User: The target is tRNA-uridine aminocarboxypropyltransferase from rosids: MNSISSQARSRESGGCDDGVVTEEEWRRWGAVSPLPAAVKQIVDDLKVLELKVDAQIEFGGNGGKLQGAFGAYEDKKHRATYEALDDPEKKFRFFSARQVACRLLGSRGYLCQKCWLAMEDCMCANVKPCGLWKRIHFWLYMHPRDFLRQNNTGKLLWQVFGVHSASLCIFGIAEDEEIMWDEFKRAGV

The starting minibinder is: QMIKSVEEAVDYVIKLFLSFDPDLEIEKIEYGQFINDKGRLVDYALLTMKNGQIIIILYVHDKPASQ

Predicted complex (target, then binder):
Amino acid sequence: MNSISSQARSRESGGCDDGVVTEEEWRRWGAVSPLPAAVKQIVDDLKVLELKVDAQIEFGGNGGKLQGAFGAYEDKKHRATYEALDDPEKKFRFFSARQVACRLLGSRGYLCQKCWLAMEDCMCANVKPCGLWKRIHFWLYMHPRDFLRQNNTGKLLWQVFGVHSASLCIFGIAEDEEIMWDEFKRAGV
Amino acid sequence: QMIKSVEEAVDYVIKLFLSFDPDLEIEKIEYGQFINDKGRLVDYALLTMKNGQIIIILYVHDKPASQ
Repeated sequence: MNSISSQARSRESGGCDDGVVTEEEWRRWGAVSPLPAAVKQIVDDLKVLELKVDAQIEFGGNGGKLQGAFGAYEDKKHRATYEALDDPEKKFRFFSARQVACRLLGSRGYLCQKCWLAMEDCMCANVKPCGLWKRIHFWLYMHPRDFLRQNNTGKLLWQVFGVHSASLCIFGIAEDEEIMWDEFKRAGV
Repeated sequence: QMIKSVEEAVDYVIKLFLSFDPDLEIEKIEYGQFINDKGRLVDYALLTMKNGQIIIILYVHDKPASQ
């Protein structure tokens, strides 16, 4: 009774779907790709862990790190999986997907989805949009460690120029990279 | 204000970013051109920041590239 009530209250107030990232939420963070399968799998695995231990998983601010005993357990599992991969590209793609997953879970309810600043520091009202850039497209090509960091000035691109004129590509996420390079081939008005 | 070149877009972006983060440092700026599969000239700039952030700017001209 008490654990169910506590769990439900905490989860419902802290996010849109109890540790599950939806396609809509993924897009609201600025993503141009469908939610990557590797990211979704890691998010789902963390939800299973949370239920197994009957405790809320805690992240350290906007750093995307799991804390406490859950952090130690997850880090051990992550290291074992990483070590088992025999290809540097597969290692980097696994690293990237985990980094993105942890950032998503750690930022929910803490950061503004548009400017990536903490909610109390949100600057969206102070950014003046510009609509005169019909022939220009911006790509923010971002290392997964920088995804959803508060001091990332690149997020201003879609705030100022609009989502149709500025796009995010997280390298190491194959779906993002494929879209970006395809768009270069089709870069026309 | 209308931007008419990739160089103007670079200047605008740098000024914008510096207004938000005065300590921003540019690692390098690379310019180039290519002709896309519709035959239009595309000017590009690749901005690399010292913090590793990369901004790619594409400016697509209305007219076919002159040879």

Model: All structures and binding effects described here are computed, not measured.

User: What does F20Y do in the binder's first helix?

Model: Predicted binding is stronger, and this variant becomes the template. Phe20 rests against the target's Leu156, while Tyr20 keeps that contact and also reaches the target's Met123. The extended ring probably covers more of this helical surface, although a few contacts elsewhere drop away.

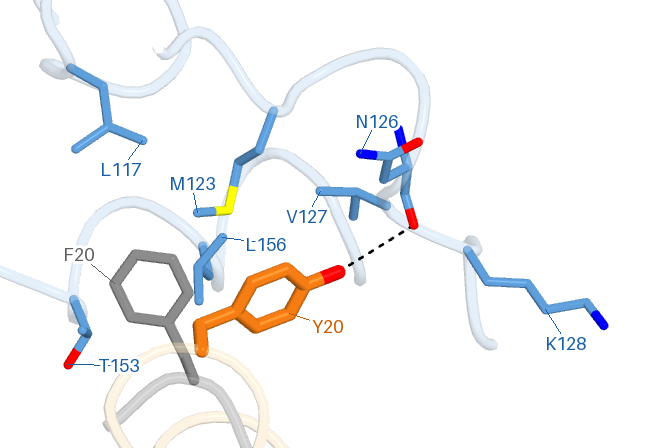
F20Y near target Met123 and Leu156, with the old side chain gray, the new one orange and target residues blue. Dashes in these pictures mark polar contacts in a single prediction; the text counts only contacts that most of the models share.

User: And F17L, in the same helix?

Model: It is predicted to weaken binding sharply. Phe17 lies against the target's Thr153, Gly154, Leu156 and Leu157, whereas Leu17 only grazes Thr153 and Gly154. Leucine is still hydrophobic but seems too small to span the patch.

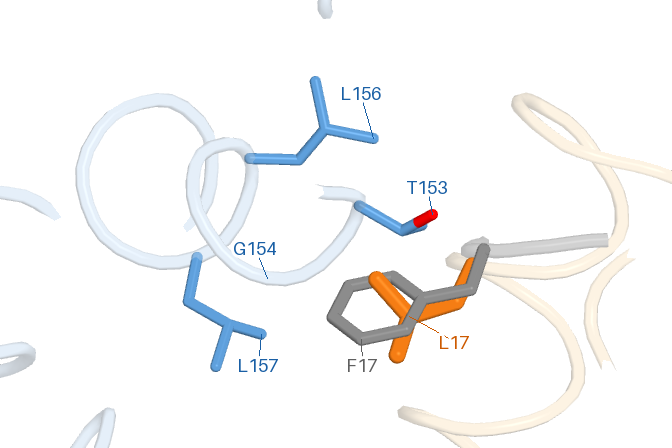
F17L with target Thr153, Gly154, Leu156 and Leu157.

User: What about K4F, in the binder's opening loop?

Model: Predicted binding is weaker. Lys4 brushes the target's Trp133 and Ile136, but Phe4 finds no lasting partner, and binder Met2 loses target Leu132. The added ring apparently has nowhere to settle.

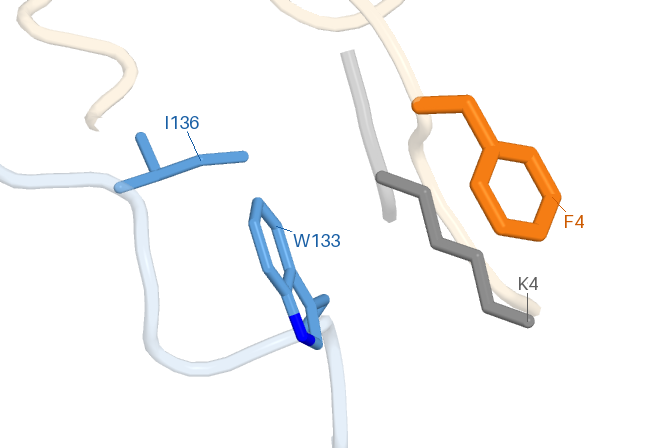
K4F with target Trp133 and Ile136.

User: How does I56K fare in the binder's third strand?

Model: Much weaker binding is predicted. Like Ile56, Lys56 forms a backbone hydrogen bond with the target's Trp139 and touches its Phe184, so the contacts alone don't explain the drop. A charge may be costly among these aromatic rings, and lysine lacks the branching near the backbone that suits a strand.

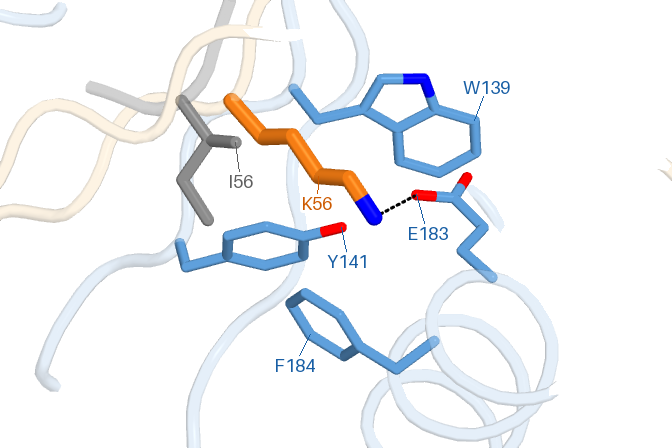
I56K with target Trp139, Tyr141 and Phe184.

User: What happens with F34N, in the first strand?

Model: This mutation is predicted to weaken binding. Phe34 lightly touches the target's Phe184, while Asn34 instead meets target Gly188 and hydrogen-bonds to its backbone. Nearby binder residues gain contacts with target Arg186 and Ala187, but these apparently don't make up for losing the ring.

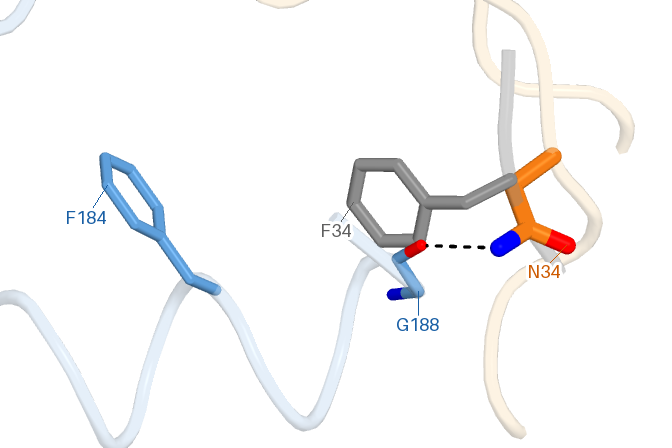
F34N with target Phe184 and Gly188.

User: And I54W, in the third strand?

Model: Predicted binding comes out weaker. Both side chains lie against the target's Tyr141, and the backbone hydrogen bond to it persists. Contacts elsewhere are both gained and lost, leaving the cause unclear, but the larger ring itself finds no new partner.

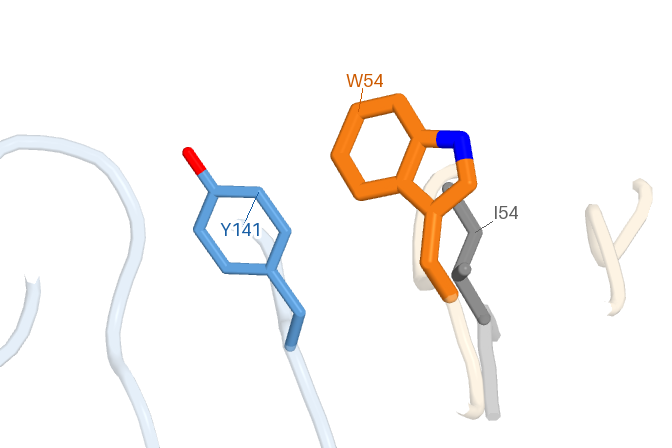
I54W with target Tyr141.

User: What does I56L do?

Model: It is predicted to weaken binding greatly. Leu56 keeps the backbone bond to target Trp139 and the contact with target Phe184, and even adds side-chain contact with Trp139. Since leucine and lysine both fare poorly, charge can't be the whole explanation, and isoleucine's beta-branched shape probably matters.

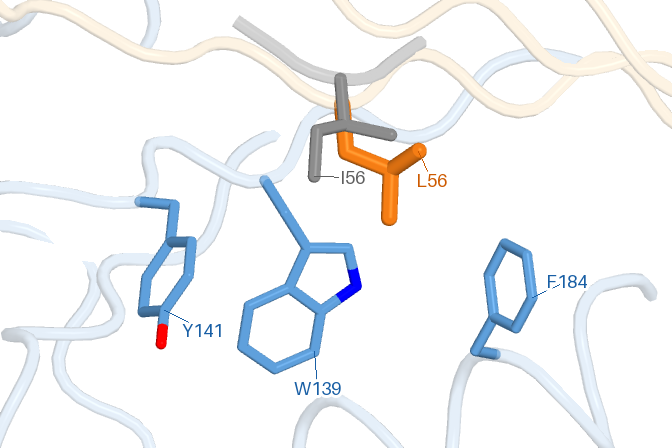
I56L with target Trp139, Tyr141 and Phe184.

User: What about I57F, next along the strand?

Model: Predicted binding is far weaker. Ile57 and Phe57 both sit against the target's Phe138, so the contacts offer little explanation. The rigid ring may crowd a space that isoleucine fits.

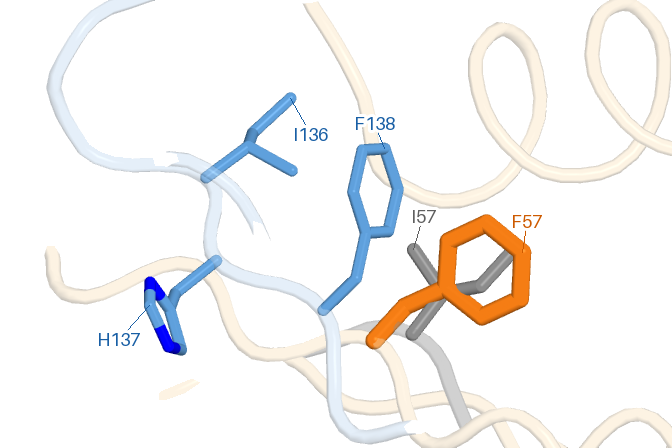
I57F with target Ile136, His137 and Phe138.

User: How does I3T fare in the opening loop?

Model: Predicted binding is probably weaker, though this is uncertain. In the template, Ile3 nestles against the target's Cys130, Leu132 and Phe161 and forms backbone hydrogen bonds with its Gly131 and Trp133. Thr3 touches only Trp133, suggesting that a smaller, polar side chain holds the loop less well.

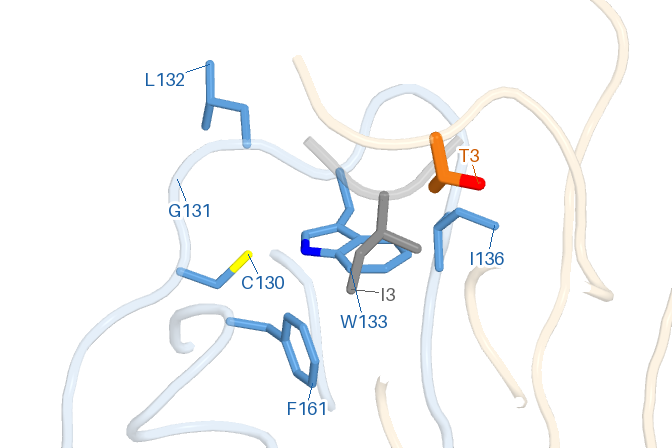
I3T with target Cys130, Leu132, Trp133 and Phe161.

User: And F34V?

Model: The prediction is much weaker binding. Val34 trades the light contact with target Phe184 for the target's Ala187, Gly188 and Val189. As with asparagine, new contacts don't compensate, so the phenylalanine ring may matter more than its slight contact implies, perhaps by supporting the binder's own fold.

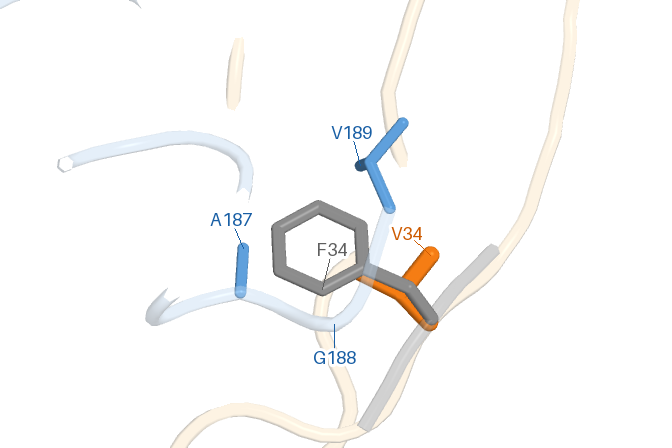
F34V with target Ala187, Gly188 and Val189, the old binder overlaid on the new pose.

User: What does L58R do in the third strand?

Model: It is predicted to strengthen binding, so it joins F20Y in the template. Arg58 keeps leucine's backbone bond to target His137 and its contact with target Phe184. It also lies against the target's Trp139 and hydrogen-bonds to the backbone of Glu183, while binder Ile56 gains target Tyr141. Arginine's long stem likely suits the aromatic rings while its charged tip reaches a polar partner.

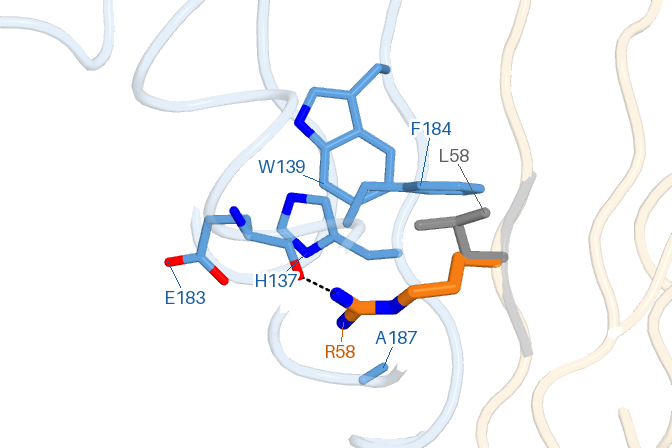
L58R with target His137, Trp139, Glu183 and Phe184.

User: What about R58Q?

Model: Predicted binding is weaker than the template's. Gln58 retains target His137 and Phe184 and hydrogen-bonds to Trp139, but loses the close fit against that ring and the bond to Glu183. A shorter, neutral side chain seems unable to do both of arginine's jobs.

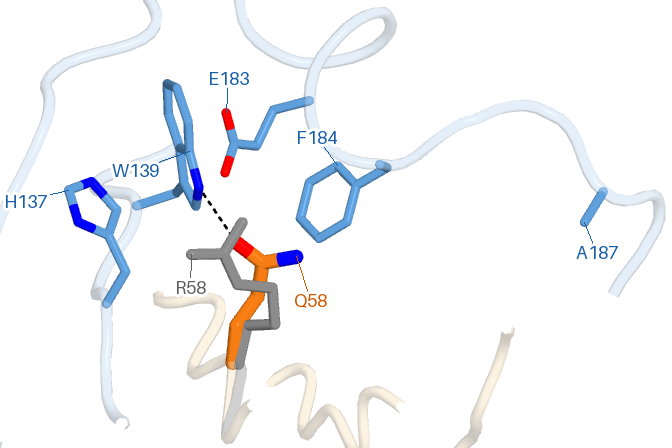
R58Q with target His137, Trp139, Glu183 and Phe184.

User: And R40Y, in the second strand?

Model: Predicted binding is essentially unchanged, so Arg40 stays. It skims the target's Ala187, whereas Tyr40 covers Ala187, Gly188 and Val189. Extra contact with this end of the target again brings no evident benefit.

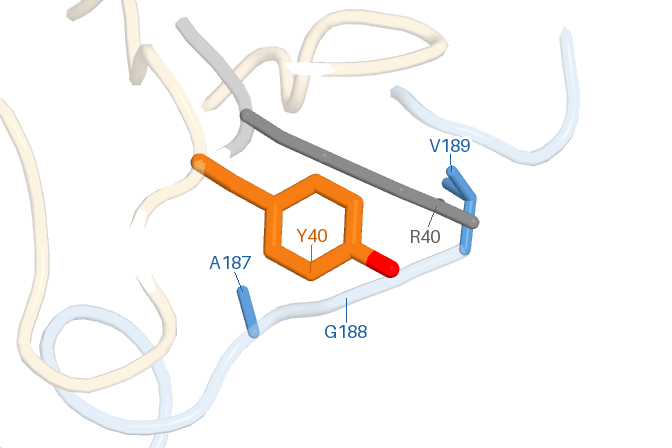
R40Y with target Ala187, Gly188 and Val189.

User: What happens with R58E?

Model: It is predicted to weaken binding severely. Glu58 keeps the backbone bond to target His137 and touches Trp139, but loses Phe184 and the bond to Glu183, and the binder shifts position. Its negative charge now sits near the target's Glu183, so repulsion plausibly explains the larger loss than with glutamine.

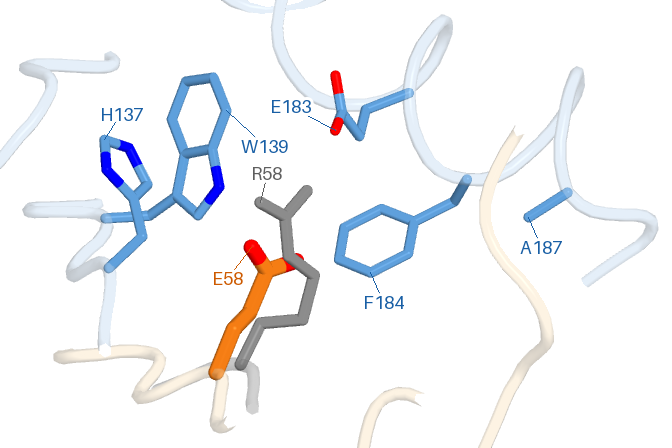
R58E with target His137, Trp139, Glu183 and Phe184.

User: How does I55V fare in the same strand?

Model: Binding is predicted to stay about the same, and the template keeps Ile55. Isoleucine touches the target's Leu140 and Leu157, while valine reaches only Leu157. Valine remains hydrophobic and beta-branched, which may be enough here.

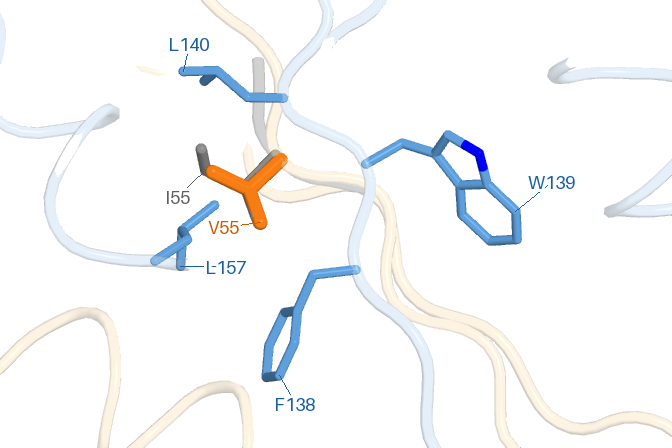
I55V with target Leu140 and Leu157.

User: And V13W, in the first helix?

Model: There is little change in predicted binding, so Val13 stays. Trp13 keeps valine's contacts with target Phe138 and Leu157 and adds Thr153 and Phe161. However, the binder's Ala9, Leu16 and Phe17 lose some existing contacts as others form, so gains and losses may cancel.

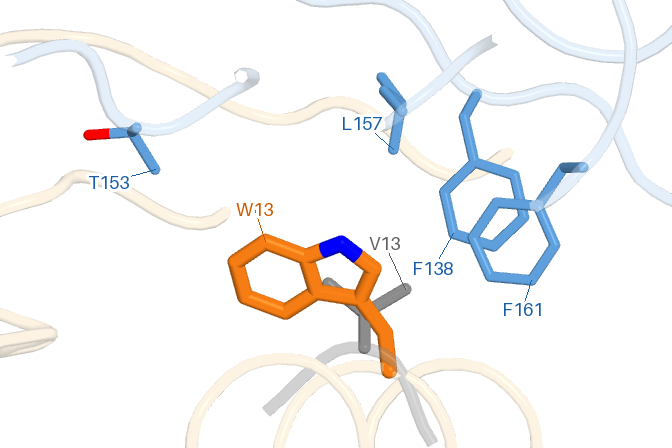
V13W with target Phe138, Thr153, Leu157 and Phe161.

User: Which design is best overall?

Model: The F20Y/L58R variant, which has a confidently modelled interface and much stronger predicted binding than the starting design: QMIKSVEEAVDYVIKLFLSYDPDLEIEKIEYGQFINDKGRLVDYALLTMKNGQIIIIRYVHDKPASQ

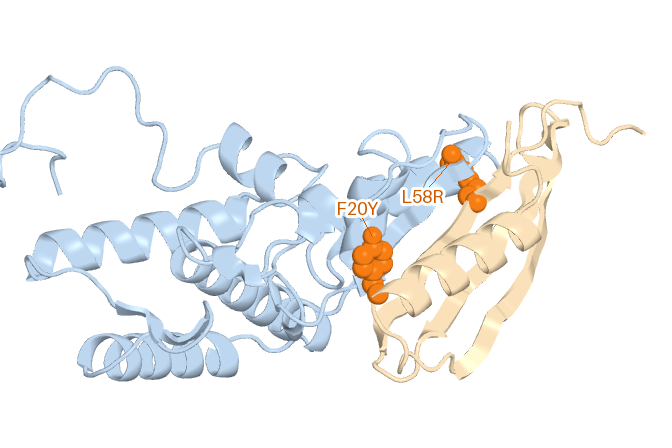
The final complex, with the target pale blue, the binder pale orange and the side chains that differ from the start as orange spheres.

User: What does this target want from a binder?

Model: The predictions favor a binder strand, spanning residues 54 to 60, that pairs through its backbone with the target's Arg135, His137, Trp139 and Tyr141. They prefer isoleucine at binder positions 54, 56 and 57, while 55 also accepts valine. At 58 they favor arginine, lying against the target's Trp139 and Phe184 and reaching Glu183. Just beyond the strand, binder Asp62 forms a salt bridge with target Arg135, though no variant tests it.

The binder's first helix covers the hydrophobic surface around target Leu156 and Leu157, where the predictions favor aromatic rings: phenylalanine at 17 and tyrosine at 20. They also favor keeping binder Phe34 and, less certainly, Ile3.

They argue against a negative charge at 58, leucine or lysine at 56, bulky rings at 4, 54 or 57, and smaller side chains at 17 or 34. Additional contacts alone, as at binder positions 13 and 40, bring no clear predicted gain.